The target was somatic embryogenesis receptor kinase 1, a plant leucine-rich repeat co-receptor, here a sequence that may cover just one domain. The site lay near the start of that sequence, across a leucine-rich stretch of loops, a short strand and a helix.

Target sequence: MGSLSRLILSHNPLGGKIPESLGKLGNLFALELQGNGLSGEIPKEPTEAKNLGIVKLSENGLSGEIPEGILNLENLKEFDVSRNELSGKIPRYKIKLSASSFAGNPGLCGDPLAPCNN

Starting nanobody: QVQLQESGGGLVQPGGSLRLSCAASGFTGDDVPMRWYRQAPGEEREFVAFILEIIDMINYADSVKGRFTISRDNGKNTLYLQMNSLKPEDTAVYFCVATDDYGNDSWGQGTQVTVSS

Here is the predicted structure of the unmutated complex.
């Protein structure tokens, strides 16, 4: 049995917060926690989870800003934070993402969503 | 191939306690996500509790929060569910679930918990 590469628990009413220690999962490639009643902020720097390629956190109560570090992970291929309570300007990102990845966050602004009010 | 075997179920009066055990073969370590689910007759399986020990991630369904405690024994392939203040609505078959490195779930056969009213 090798180290954990996928944490997939979608639509399990887990509640609680995403722990900052998530970054200690250095081999983690897929994080799929959509539909779990999660709250709090997305951890800002997953210092050891640099291999993340799939991040699906939709349909939770996540708040705060999207960390720039997660959107610019070297292996990132899929990202979806739709239908949360995230806010602020969407950080710059290199991969191709549609508005659907960010939709349903009334406080978010900036490409690919409507521009931020200044 | 991982195999999971639950034990510790039984008949208990409301307000009572039970401790479920789940013995796993082929798994070890604190980096294996593990869960308890339950299924009452005629209902869908319902999430109960989750543990991923390496990052101290522990979560409970609202219906059991404060009454149930999930834990693992260090150095053993055993998952526990301590169930206190049991209610008739806790009556169900309880299943242990473990997730491998590829995100595939393995399910136990289940153990019956009956809370008599």
């Amino acid at each position: 049995m090798g180290s954990l590469s996928r944490l997939i628990l979608s639509h399990n009413p887990l509640g609680g917060k995403i722990p900052e220690s998530l970054g200690k999962l250095g081999n983690l490639f897929a994080l799929e926690l959509q539909g779990n009643g999660l709250s709090g902020e997305i951890p800002k720097e997953p210092t050891e989870a640099k291999n993340l390629g799939i991040v699906k956190l939709s349909e939770n109560g996540l708040s705060g800003e999207i960390p720039e570090g997660i959107l610019n992970l070297e292996n990132l291929k899929e990202f979806d934070v739709s239908r949360n309570e995230l806010s602020g300007k969407i950080p710059r990102y290199k991969i191709k993402l549609s508005a659907s990845s960010f939709a349903g966050n009334p406080g978010l602004c900036g490409d690919p969503l409507a521009p931020c009010n200044n | 191939q991982v195999q999971l075997q639950e034990s510790g179920g039984g008949l208990v009066q409301p307000g009572g306690s039970l401790r479920l055990s789940c013995a796993a073969s082929g798994f070890t370590g604190d980096d294996v996500p593990m869960r308890w689910y339950r299924q009452a007759p005629g209902e869908e399986r319902e999430f109960v509790a989750f543990i991923l020990e390496i990052i101290d991630m522990i979560n409970y369904a609202d219906s059991v929060k404060g009454r149930f405690t999930i834990s693992r024994d260090n150095g053993k392939n055993t998952l526990y569910l301590q169930m206190n203040s049991l209610k008739p609505e806790d009556t169900a078959v309880y299943f242990c679930v473990a997730t491998d490195d590829y995100g595939n779930d393995s399910w136990g056969q289940g153990t019956q918990v009956t809370v008599s009213s």

All structures and binding effects here were predicted by computer, and none was measured in a lab. Numbering runs sequentially along each chain rather than by an antibody scheme, and every substitution was in the nanobody.

Asn59Tyr replaced a CDR2 asparagine that lay against target Leu14 and hydrogen-bonded to the Gly15 backbone. The predicted call was enhanced binding, so this became the current lead. The tyrosine covered target Leu14, Gly15, Gly16 and Leu38 and hydrogen-bonded to the Lys17 backbone. Glycines leave a loop's backbone exposed, which probably suited a flat ring with a polar tip.

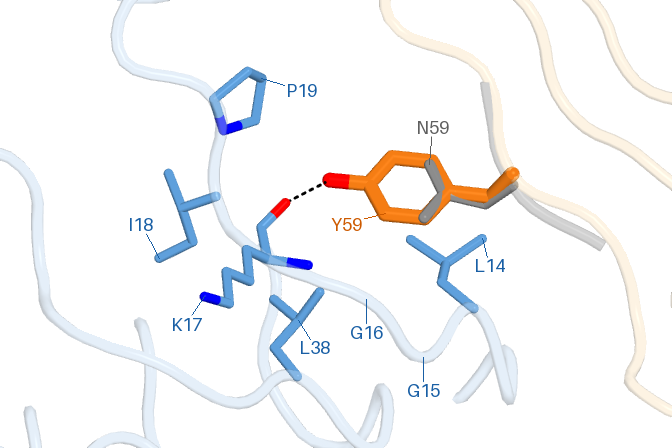
Asn59Tyr beside target Leu14 to Pro19 and Leu38, with the old side chain gray, the new one orange and target residues blue. Throughout, dashed lines are the polar contacts of just the one model drawn; the discussion ignores those that don't recur across predictions.

Tyr102Trp enlarged a CDR3 ring that only grazed target Arg6. According to the structural model, binding was essentially unaffected, and tyrosine stayed. Tryptophan made the same glancing contact, and new hydrogen bonds from nanobody Asp101 to target Ser3 and Arg6 brought no evident benefit.

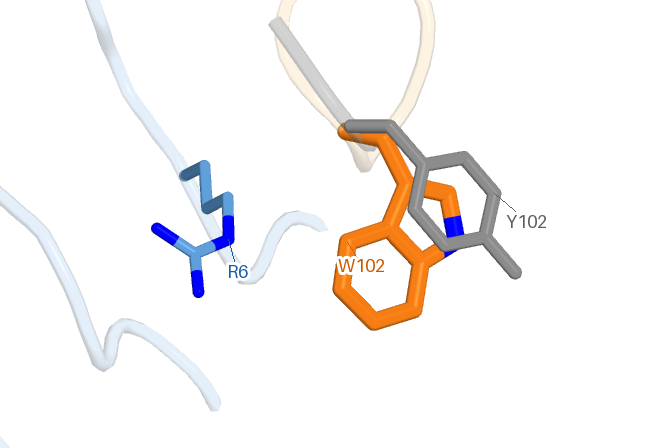
Tyr102Trp with target Arg6.

Gly29Asp added a charge in CDR1, where the glycine had no lasting contact with the target. Its modelled effect on binding was next to nothing, so it was not kept. The aspartate found no partner either.

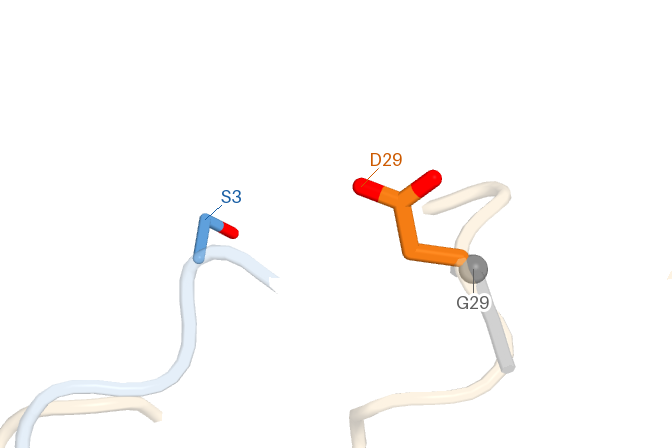
Gly29Asp with target Ser3.

Asp31Asn neutralized a CDR1 residue that rested on target Gly2 and hydrogen-bonded to the Ser3 backbone. Set against the current lead, this variant was predicted to be an equivalent binder and was left behind. Asparagine only brushed target Met1 to Leu4, suggesting that the original hydrogen bond was dispensable or compensated for.

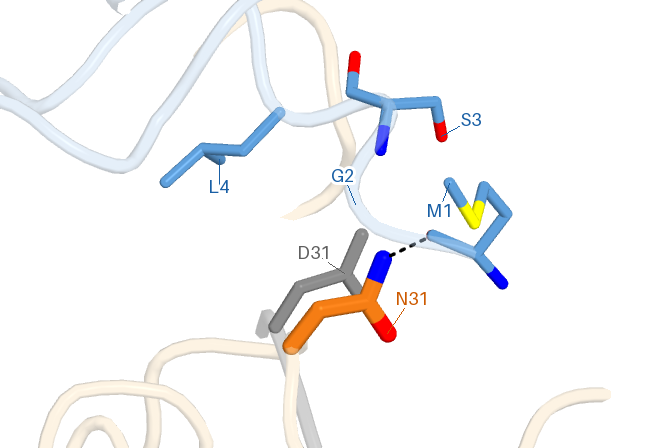
Asp31Asn with target Met1, Gly2, Ser3 and Leu4.

Asp101Phe changed a CDR3 residue whose backbone hydrogen-bonded to target Ser5. The computed outcome was flat for binding, and aspartate remained. Phenylalanine leaned on target Ser3 while its backbone still bonded to Ser5. An interaction made through the main chain could plausibly survive such a different side chain.

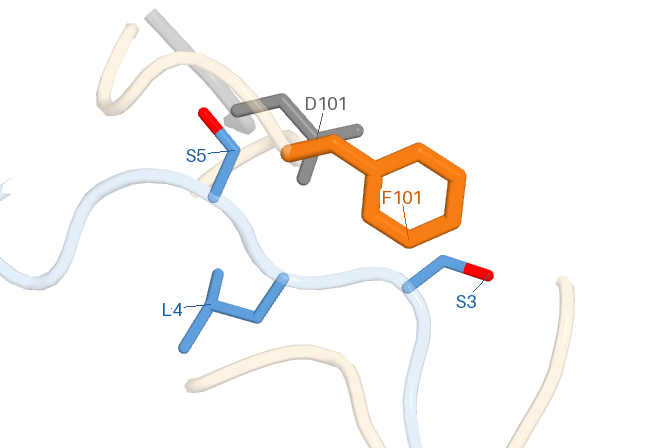
Asp101Phe with target Ser3, Leu4 and Ser5.

Tyr59His put a smaller ring where tyrosine spanned the target's Leu14 to Lys17 loop and Leu38. In the model, the nanobody ended up binding worse, so tyrosine was retained. Histidine hydrogen-bonded to the backbone of target Leu14 and Gly15 but missed Lys17 and Leu38. The nearer bonds apparently could not make up for the lost reach.

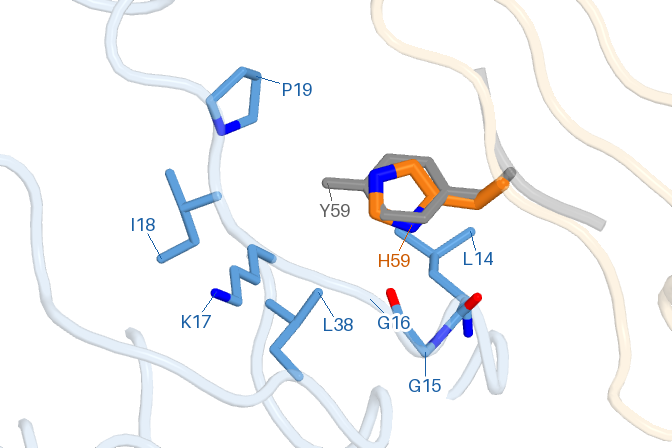
Tyr59His with target Leu14 to Pro19 and Leu38.

Ile54Asn swapped out a CDR2 isoleucine that, in the current lead, just skimmed target Leu25. The prediction was enhanced binding, and the substitution joined Asn59Tyr. Asparagine touched Leu25 just as lightly. Elsewhere, nanobody Asp101 gained contacts with target Ser3 and Leu4, while nanobody Leu52 let go of Leu4. A polar residue may have suited this edge position, but the contacts did not clearly explain the gain.

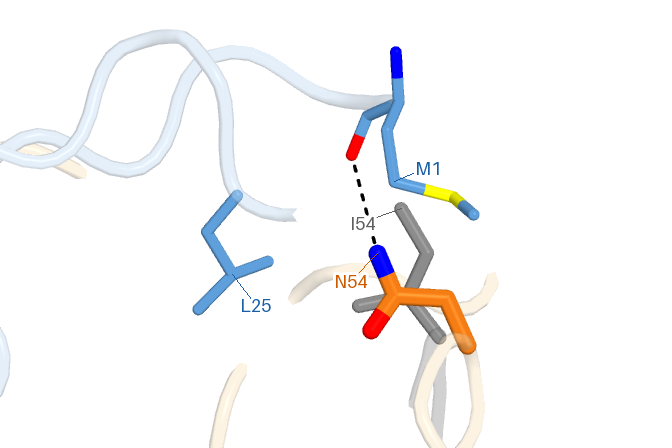
Ile54Asn with target Met1 and Leu25.

Arg35Tyr replaced a CDR1 arginine that lay against target Leu9. The structural model indicated a large decrease in binding, and the variant was dropped. Tyrosine made only faint contact with target Leu9 and Asn12, and nanobody Pro33 and Phe47 came away from target Leu4 and Asn12, respectively. The rigid ring likely could not follow the arginine's long, flexible chain and unsettled its neighbors.

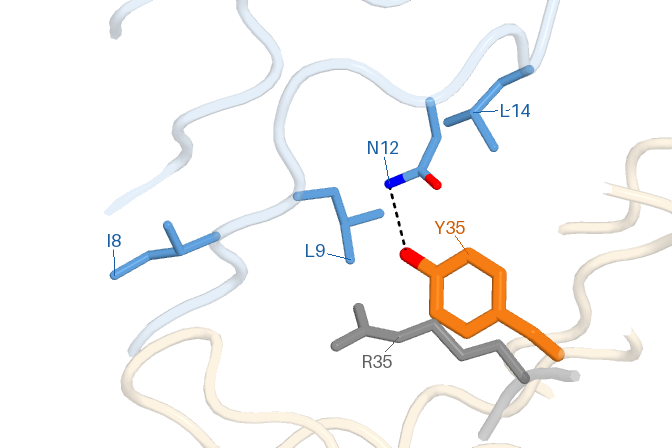
Arg35Tyr with target Ile8, Leu9, Asn12 and Leu14.

Tyr59Phe removed the hydroxyl from the tyrosine that bonded to the target's Lys17 backbone. What this did to predicted binding was reduce it, so the current lead stood. Phenylalanine still covered the target loop and Leu38 but could not form that hydrogen bond, which made a fairly clean case that the hydroxyl mattered.

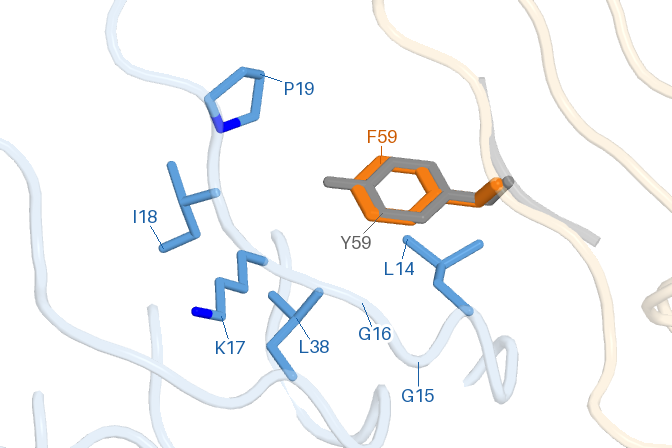
Tyr59Phe with target Leu14 to Pro19 and Leu38.

Arg35Ser shortened the side chain resting on target Leu9. Against the current lead, this variant was a weaker predicted binder, and arginine stayed. Serine made no stable contact, nanobody Pro33 lost target Leu7, and nanobody Asp31 lost its bond to target Ser3. Together with the tyrosine result, this pointed to a need for length and flexibility, although both variants also removed a positive charge.

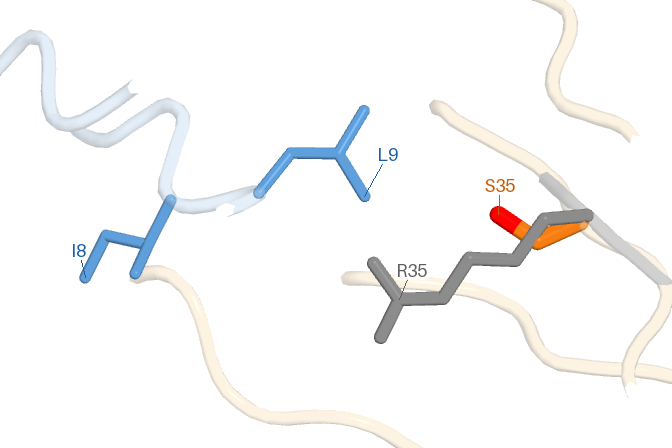
Arg35Ser with target Ile8 and Leu9.

Asp31Tyr placed a ring where aspartate met target Gly2 and the Ser3 backbone. The computed outcome was negative for binding, and it was set aside. Tyrosine only grazed Gly2, while nanobody Phe47 and Met57 lost contact with target Asn12 and Leu22, respectively. Since asparagine had given up the same Ser3 bond harmlessly, bulk was the likelier problem.

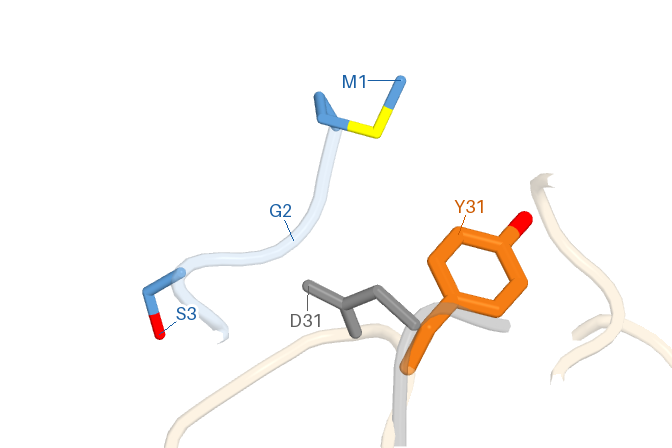
Asp31Tyr with target Met1, Gly2 and Ser3.

Thr99Gln lengthened a CDR3 residue that had no consistent target contact. The nanobody ended up with better predicted binding, and the substitution was carried forward with Ile54Asn/Asn59Tyr. Glutamine settled against target Ile8 and hydrogen-bonded to its backbone, while nanobody Tyr102 picked up target Ser5. The longer side chain probably bridged a gap to the strand that threonine could not.

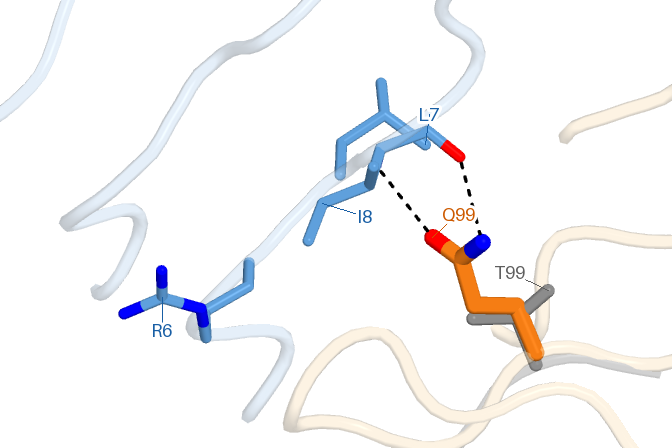
Thr99Gln with target Arg6, Leu7 and Ile8.

Tyr59Gly removed the side chain covering the target's Leu14 to Lys17 loop and Leu38. The predicted call was reduced binding, so tyrosine remained. Glycine scarcely reached Leu14. Nanobody Phe50 and the Tyr60 backbone engaged that leucine instead, but apparently could not replace the ring and its hydroxyl.

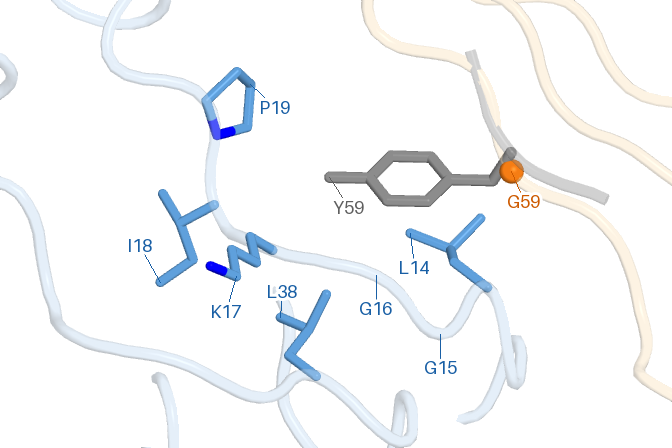
Tyr59Gly with target Leu14 to Pro19 and Leu38.

Gly103Gln added a side chain to a CDR3 glycine in light contact with target Arg6 and Ile8. According to the model, binding fell sharply, and the variant was discarded. The new glutamine had no lasting partner, and nanobody Gln99 left target Ile8 for the Arg6 backbone. Glycine may have allowed a loop shape or close approach that held Gln99 in place.

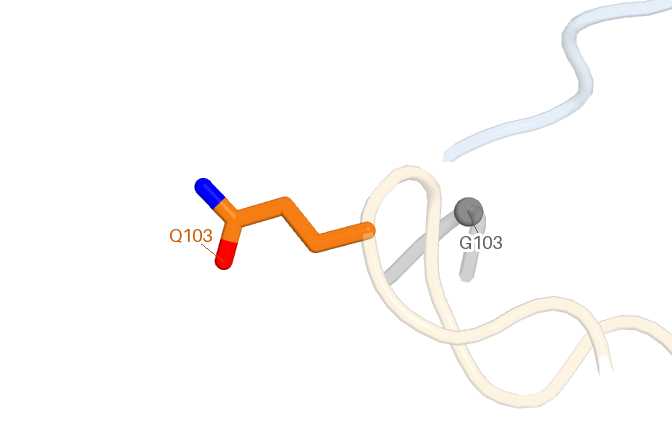
Gly103Gln, with the old nanobody laid onto the new pose and no target residue near enough to draw.

Asp100Met replaced a CDR3 aspartate that only brushed target Leu4 and Arg6. Relative to the current lead, it reduced modelled binding and was not adopted. Methionine did not engage the target, and neighboring Asp101 lost its contacts with target Ser3 and Leu4. The aspartate may therefore have helped indirectly, by organizing the loop.

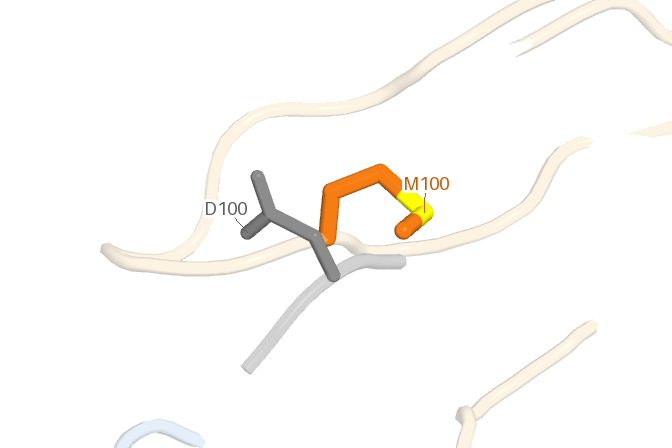
Asp100Met, with no target residue near enough to draw.

Phe50Val trimmed a CDR2 side chain that sat against target Leu9. This variant was predicted to bind about as well as the current lead, which kept its phenylalanine. Valine still reached Leu9, so a smaller hydrophobic group seemed sufficient.

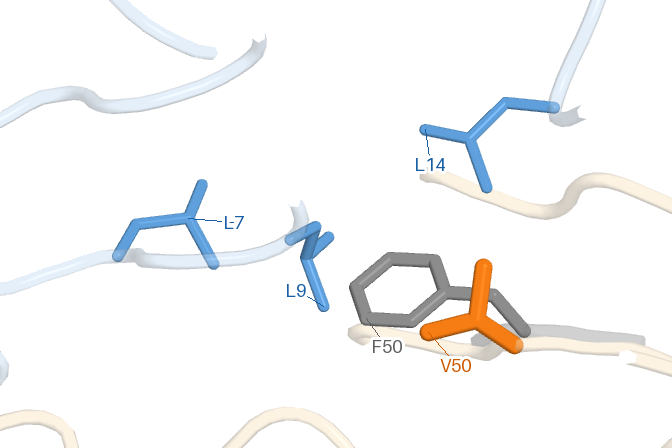
Phe50Val with target Leu7, Leu9 and Leu14.

The best design overall was Ile54Asn/Asn59Tyr/Thr99Gln. It was predicted to bind far better than the starting nanobody, and its interface was modelled with confidence.

Final sequence: QVQLQESGGGLVQPGGSLRLSCAASGFTGDDVPMRWYRQAPGEEREFVAFILENIDMIYYADSVKGRFTISRDNGKNTLYLQMNSLKPEDTAVYFCVAQDDYGNDSWGQGTQVTVSS

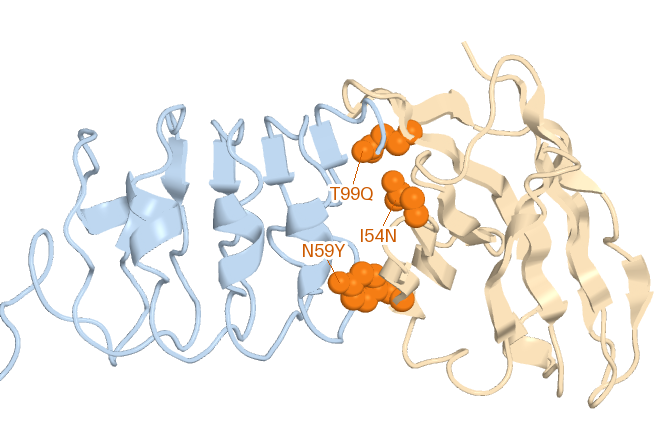
The whole final complex, with the target pale blue, the nanobody pale orange and the Ile54Asn/Asn59Tyr/Thr99Gln side chains as orange spheres.

For this target, the predictions favored side chains that both lay against the surface and hydrogen-bonded to exposed backbone. Nanobody Tyr59 did so at the target's Leu14 to Lys17 loop, where it outperformed asparagine, histidine, phenylalanine and glycine, and nanobody Gln99 did so at target Ile8. They also favored the long arginine at nanobody position 35 and asparagine over isoleucine at 54.

Nanobody Pro33, Phe47, Ile55 and Met57 covered target leucines and prolines, and nanobody Tyr37 hydrogen-bonded to target Asn12, though none of these was varied. There was some latitude in the nanobody, which tolerated aspartate at 29, asparagine at 31, valine at 50, phenylalanine at 101 and tryptophan at 102. The predictions argued against a bulky ring at 31, a short or aromatic residue at 35, losing the ring or hydroxyl at 59, and disturbing Asp100 or Gly103, which hardly touched the target but seemed to position the CDR3 residues that did.